The target was 3-hydroxyacyl-CoA dehydrogenase, an enzyme of fatty acid oxidation, and the sequence used may represent a single domain. The site consisted of a β-strand, a neighbouring helix and nearby loops, and the binder was a nanobody.

Target sequence: MRQDRFAGLHFFNPVPMMKLVEVIKTPMTSQKTYESLIDFTKALGKHPVSCKDTPGFIVNRLLVPYLMEAVRLYERGDASMEDIDTSMKLGAGYPMGPFELLDYVGLDTVKFILDGWYETDAKNPLFQPVMSLKKLVAENKLGKKTGEGYYKYK

Starting nanobody: EVQLVESGGGLVQAGGSLRLFCAASGFTHDLDTTSWLRQAPGKRREWVALIDSEGSTRYADSVKDRFTISRDNAKNTVSLQMNSLKPEDTAIYFCARYNFYDRGGGILVEIYWGQGTQVTVSS

The predicted pose of the binder on its target:
Amino acid sequence: MRQDRFAGLHFFNPVPMMKLVEVIKTPMTSQKTYESLIDFTKALGKHPVSCKDTPGFIVNRLLVPYLMEAVRLYERGDASMEDIDTSMKLGAGYPMGPFELLDYVGLDTVKFILDGWYETDAKNPLFQPVMSLKKLVAENKLGKKTGEGYYKYK
Amino acid sequence: EVQLVESGGGLVQAGGSLRLFCAASGFTHDLDTTSWLRQAPGKRREWVALIDSEGSTRYADSVKDRFTISRDNAKNTVSLQMNSLKPEDTAIYFCARYNFYDRGGGILVEIYWGQGTQVTVSS
């Protein structure tokens, strides 16, 4: 098996619309293989970025904990979901607030990612299970795709 | 094992045409993504053309409208028809094939290259 011929690609859904591709370099990936995947990604009309093979790569590793902190802020009663979303859009320039984004991505997808990180690093406060997320997924309220998640859609 | 063999290179005068072939063996499935790349002396390897598993094609701007990539599933080959050749097209031409494996959280990609075939365009 030629381990030096392998590297990872992480696309973002919906793939036709999302320009970003994370190109994941393993410790065994040759420079030739890596450069070829950068060129391949550009040939697909995508914008490649590079990272190591670590949990969540770049976007998910930063975004999932941020989303969970937003949910924890809400669960403590510190602010409403609507005001948190508005605050991030107007105060930090985000295209969507965190609850809008959770419902857009899918609560099951986010929970699956978080659960996997929790299983491997259970002491990390950023990866702790979140009550409302667990409940909504158990009720099959998965976001926009099911008509309801943190918000209702119709 | 998977092998890629390029053929069809040679010497041709400017304005001429040449057809390259990339023959694949050892693959378990017929359809995948294949690219042609080229490397001129002293230059970085550059992407030329791509055909995906559905038959959609893409081309580098420098070869658009002069080169055509196509696939013959019956012969398990990908070809590159090169028309209106220029001295700047002189290079070693390589085909690359990309195998994709779904790993739940992303796609693992395995890349194969052939040995290359020389194309020389004289003025």

Residues are numbered sequentially along each chain, without an antibody numbering scheme. All structures and outcomes here were computed, and none was measured in an experiment.

In the starting model, the binder's CDR3 loop ran alongside the target strand, with Ile107, Val109 and Ile111 forming backbone hydrogen bonds to target Leu9, Ala7 and Arg5, respectively. Residues from all three CDRs and the framework met the target helix spanning Lys32 to Leu44. Each round mutated the incumbent, meaning the best design so far, and was judged against it.

## Round 1: E110L

E110L, in CDR3, came out behind the starting design in the prediction. Glu110 had rested against target Phe6. Leucine kept that contact and also reached target Arg5, while binder Tyr112 lost its own contact with Arg5. Removing a negative charge near the arginine may have cost more than the added packing returned.

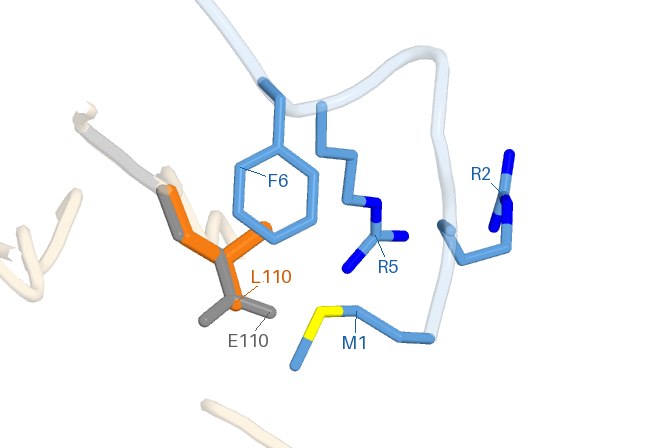
E110L beside target Arg5 and Phe6, with the old side chain in gray, the new one in orange and target residues in blue. Dashes in these pictures mark polar contacts in a single prediction; the text goes by what most predictions agree on, which may be fewer bonds.

## Round 2: I111H

The prediction put I111H behind the incumbent. Besides its backbone bond to target Arg5, Ile111 in CDR3 had packed against Ser36 and Leu37 of the target helix. The variant could not be placed reliably, but a polar ring plausibly suited the surface around Leu37 less well than an aliphatic side chain.

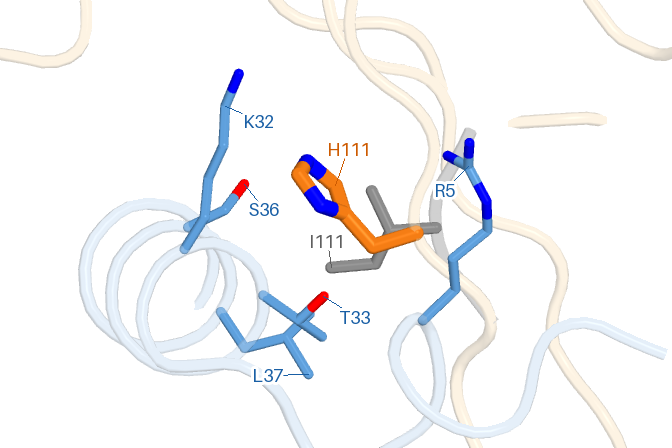
I111H with target Arg5, Lys32, Thr33, Ser36 and Leu37.

## Round 3: V109L

V109L fell far behind in the prediction. Val109 sat in the middle of the paired CDR3 stretch, bonded to the backbone of target Ala7 and touching both Leu9 on the strand and Leu37 on the helix. The variant's binding geometry was uncertain. Leucine is longer and lacks valine's strand-favoring β-branch, so it may have crowded this junction.

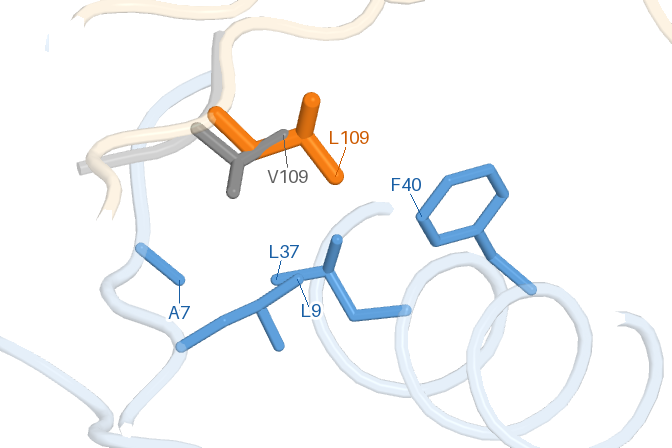
V109L among target Ala7, Leu9, Leu37 and Phe40.

## Round 4: Y98V

With Y98V, the design came out behind in the prediction. Tyr98, early in CDR3, had lain against target Phe40. No dependable arrangement emerged for the variant, though valine was probably too short to replace the packing of an aromatic ring.

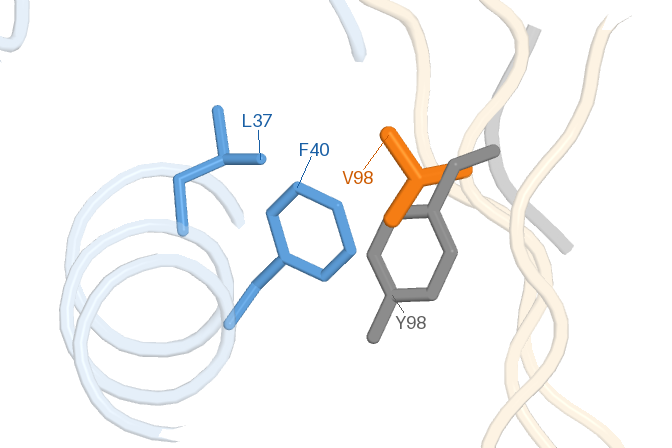
Y98V near target Leu37 and Phe40.

## Round 5: R58I

R58I, in CDR2, came out level in the prediction and was not kept. Arg58 had hydrogen-bonded to the backbone of target Ala43 and packed against Leu44. Isoleucine only grazed those two residues, and binder Thr33 lost contact with target Phe40. The contacts did not explain why these losses carried no apparent cost.

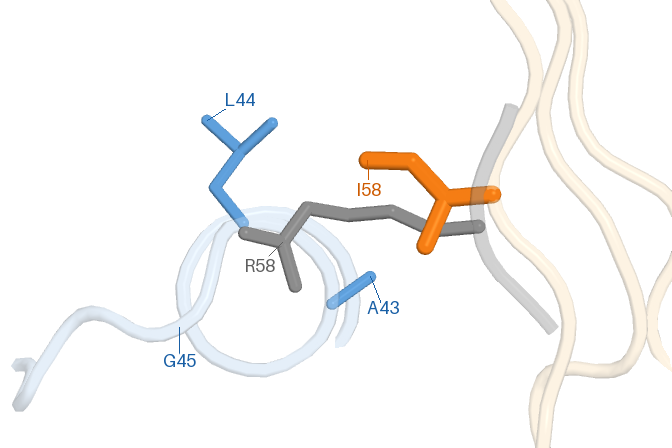
R58I beside target Ala43, Leu44 and Gly45.

## Round 6: V109E

The prediction left V109E far behind the incumbent. Valine's contacts with target Leu9 and Leu37 had been hydrophobic, and the variant gave no trustworthy model of its own. Glutamate in the same place would presumably have buried a charge between two leucines, with nothing to compensate for the water it shed.

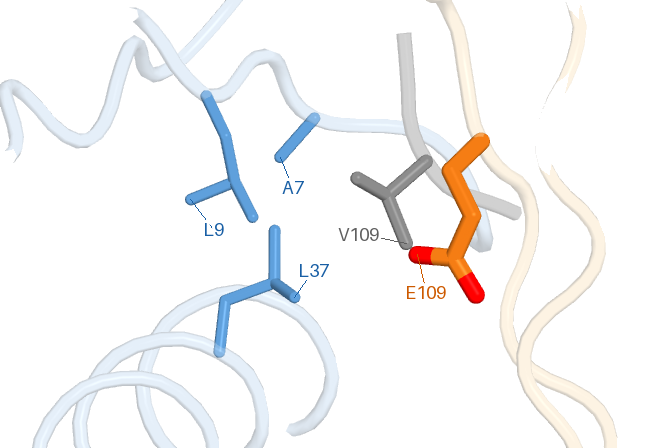
V109E laid onto the earlier design's pose, with target Ala7, Leu9 and Leu37.

## Round 7: R58F/V109Y

The double mutation R58F/V109Y finished far behind in the prediction. The complex was too uncertain to show what replaced the contacts of Arg58 with target Ala43 and Leu44, or of Val109 with target Leu9 and Leu37. Crowding by tyrosine would fit the earlier results at 109, but the two mutations were not separated.

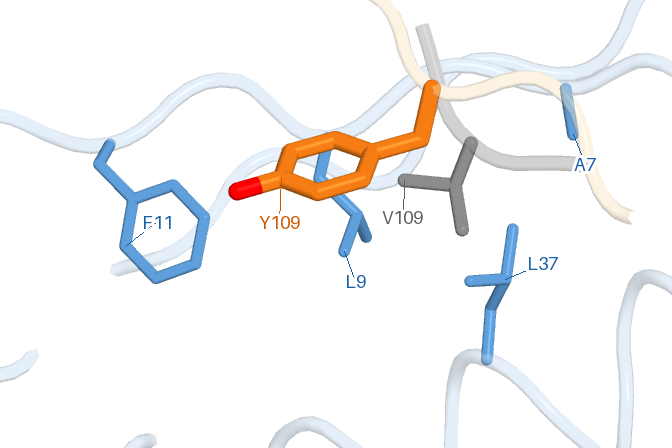
V109Y with target Ala7, Leu9, Phe11 and Leu37.

## Round 8: L108F

L108F trailed the incumbent in the prediction. Leu108 in CDR3 had touched target Phe6, and phenylalanine extended this to Ala7 and Gly8. Binder Glu110 left Phe6 for target Arg5 and a hydrogen bond to the backbone of target Arg2. Binder Ile107 and Tyr112 lost their contacts with target Phe11 and Arg5, respectively. The larger ring seemed to gain contact at its neighbours' expense.

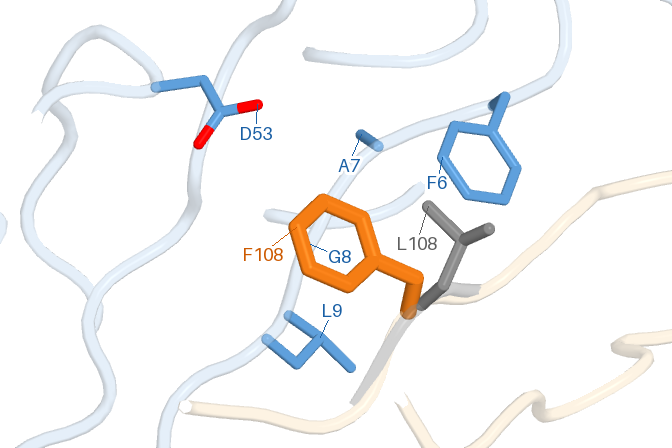
L108F alongside target Phe6, Ala7, Gly8, Leu9 and Asp53.

## Round 9: F100Y/I107L

F100Y/I107L, both in CDR3, came out about even in the prediction and was set aside. Tyr100 still met target Phe40, and Leu107 preserved both the backbone bond to target Leu9 and the contact with Phe11. Binder Gly105 gained a backbone hydrogen bond to target His10, binder Leu50 shifted from target Phe40 to Ala43, and binder Ile111 lost target Ser36. These small exchanges may have cancelled out.

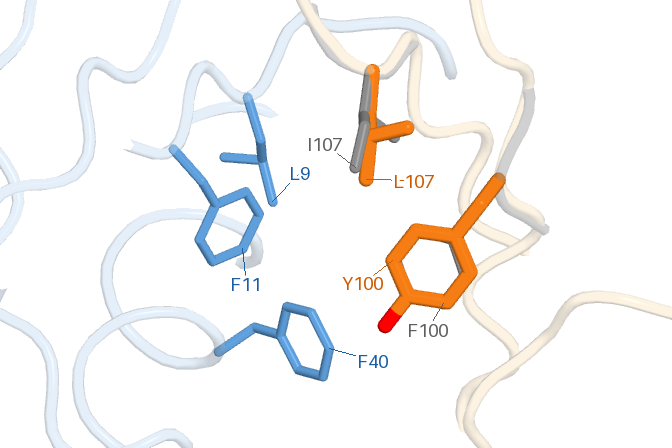
F100Y/I107L with target Leu9, Phe11 and Phe40.

## Round 10: I107M

The prediction placed I107M level with the incumbent, which stayed. Methionine retained the backbone bond to target Leu9 but gave up isoleucine's packing against Phe11. This suggested that position 107 tolerated different side chains while its backbone remained paired.

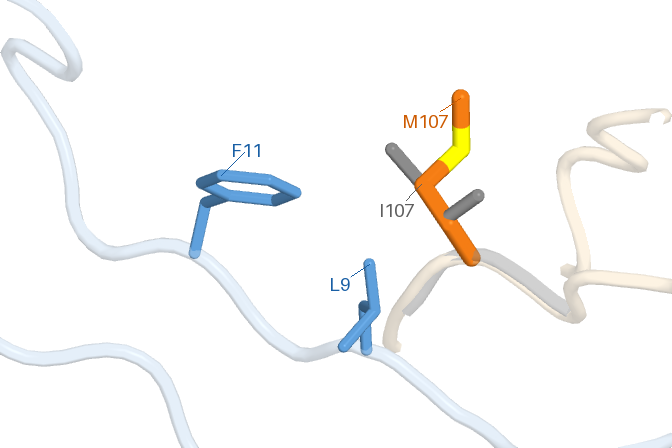
I107M next to target Leu9 and Phe11.

## Round 11: R58E/I111M

R58E/I111M came out behind in the prediction. It reversed the charge beside target Ala43 and Leu44 and put a longer, unbranched side chain where Ile111 had met target Ser36 and Leu37. Neither new residue could be located with confidence, and either could have caused the setback.

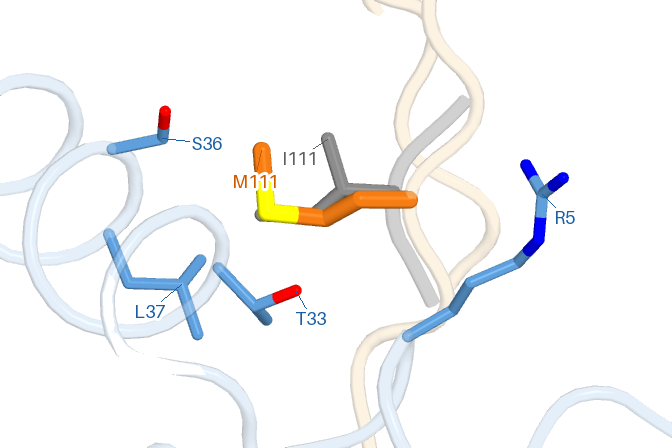
I111M with target Arg5, Thr33, Ser36 and Leu37.

## Round 12: I111F

I111F landed behind the incumbent in the prediction. Phe111 kept the backbone pairing with target Arg5 and gained further hydrogen bonding to it, but packed against target Lys32, Thr33 and Ser36 and no longer against Leu37. Binder Tyr98 picked up Leu37, while binder Trp113 traded target Thr33 for Arg5. The ring may have been too bulky for the space isoleucine had filled.

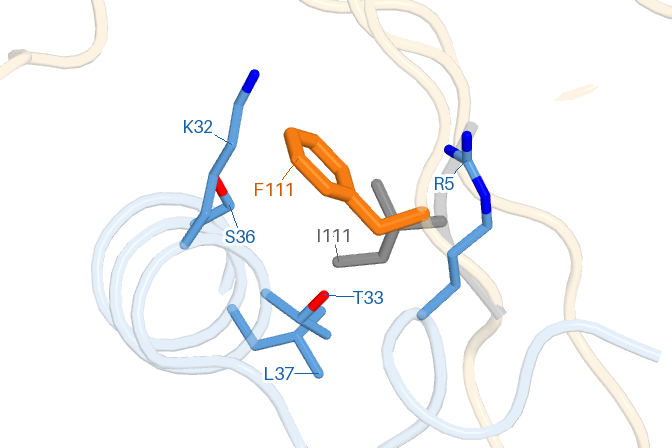
I111F among target Arg5, Lys32, Thr33, Ser36 and Leu37.

## Round 13: Y101V

In the prediction, Y101V fell behind. Tyr101 in CDR3 had leaned on target Phe6, as had binder Leu108 and Glu110. The variant's placement was unresolved, so the loss of aromatic packing on Phe6 was a likely explanation but remained an inference.

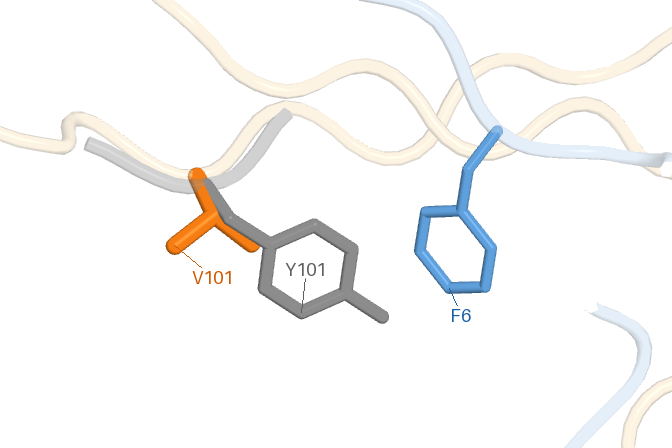
Y101V beside target Phe6.

## Round 14: Y98I

Y98I came out far behind in the prediction. Tyrosine's ring was again removed from target Phe40, and no reliable complex resulted. Together with Y98V, this suggested that a β-branched hydrophobic residue could not stand in for the ring. The contacts did not show why isoleucine cost more than valine.

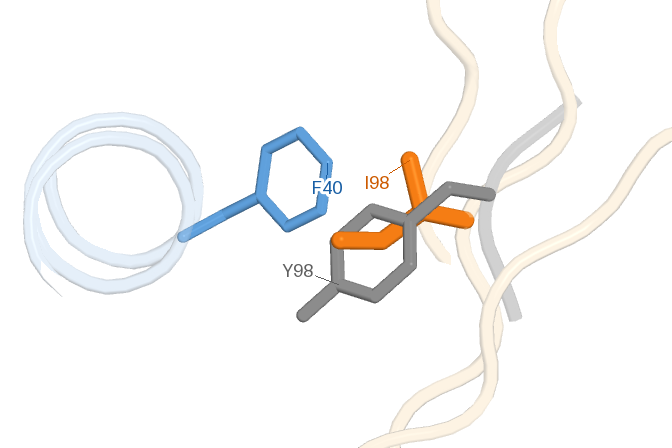
Y98I beside target Phe40.

## Round 15: I111V

I111V came out ahead in the prediction and became the incumbent. Valine kept the backbone pairing with target Arg5 and the contact with Leu37, and touched target Thr33 in place of Ser36. Further hydrogen bonding to Arg5 appeared, as did contact between binder Tyr98 and target Leu37. Both had also accompanied I111F, so the more likely advantage was a compact, β-branched side chain that still reached Leu37.

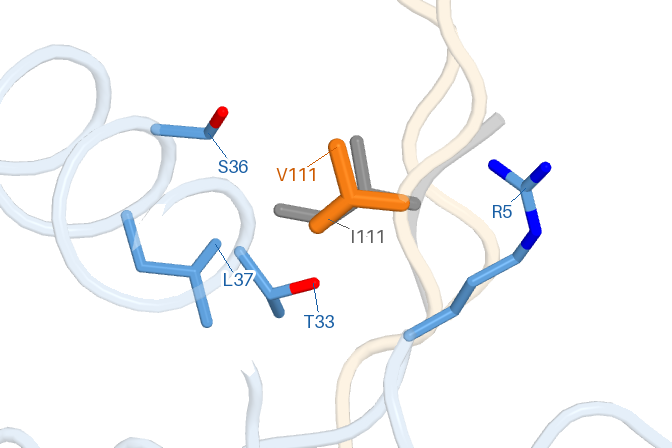
I111V with target Arg5, Thr33, Ser36 and Leu37.

## Round 16: L50M

Added on top of I111V, L50M moved ahead in the prediction and was carried forward. Leu50 in CDR2 had touched only target Phe40, whereas methionine also reached Ala43 and Leu44. Binder Tyr98 gained contact with target Ser36. The longer, flexible side chain probably followed the hydrophobic face of the helix more closely.

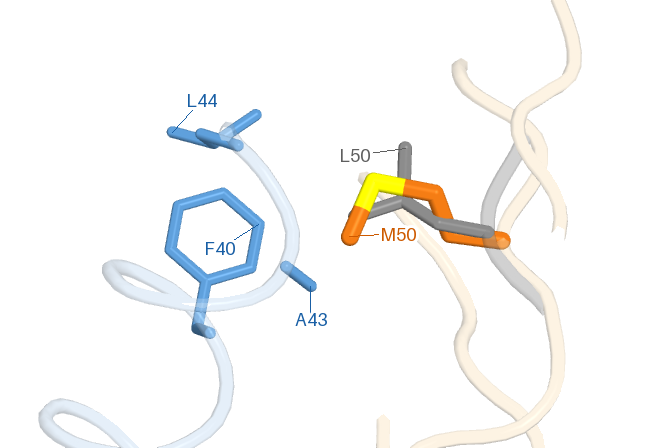
L50M against target Phe40, Ala43 and Leu44.

## Round 17: G106A/I107Y

The prediction put G106A/I107Y ahead of the L50M/I111V incumbent, and both CDR3 mutations were kept. Gly106 had only brushed target Leu9, while alanine packed against target His10 and Phe57. Tyr107 maintained the backbone bond to Leu9 and the contact with target Phe11, and binder Gly105 gained a backbone hydrogen bond to His10. The added methyl group or the aromatic pairing with Phe11 could have helped, but neither mutation was tried alone.

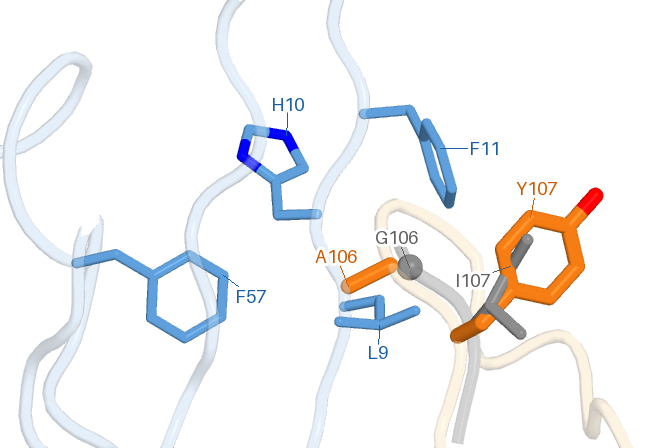
G106A/I107Y with target Leu9, His10, Phe11 and Phe57.

## The resulting design

The best design overall carried L50M/G106A/I107Y/I111V. It came out far ahead of the start in the prediction, with a confidently modelled interface.

Final nanobody: EVQLVESGGGLVQAGGSLRLFCAASGFTHDLDTTSWLRQAPGKRREWVAMIDSEGSTRYADSVKDRFTISRDNAKNTVSLQMNSLKPEDTAIYFCARYNFYDRGGAYLVEVYWGQGTQVTVSS

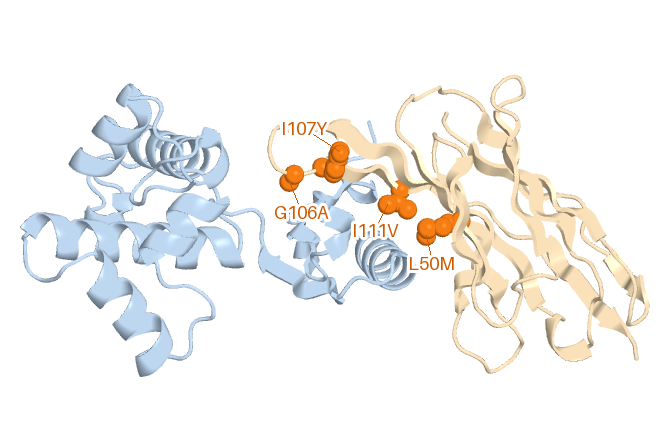
The whole final complex, with the target in pale blue, the binder in pale orange and the side chains of L50M/G106A/I107Y/I111V as orange spheres.

The predictions favored a binder whose CDR3 backbone paired with target Leu9, Ala7 and Arg5 through positions 107, 109 and 111. Small, β-branched valine was the preferred side chain at both 109 and 111, facing target Leu37. Around that core, they favored tyrosine at 98 against target Phe40 and at 101 against target Phe6, with binder Leu108 and Glu110 also covering Phe6. Flexible methionine at 50 suited the hydrophobic end of the target helix, and alanine at 106 with tyrosine at 107 was favored as a pair near target His10, Phe11 and Phe57.

There was some latitude at binder position 58, which accepted isoleucine, and at 107, which accepted methionine or, alongside F100Y, leucine. The predictions weighed against larger or charged residues at 109, rings at 108 or 111, leucine in place of Glu110, and β-branched aliphatic replacements for Tyr98 or Tyr101.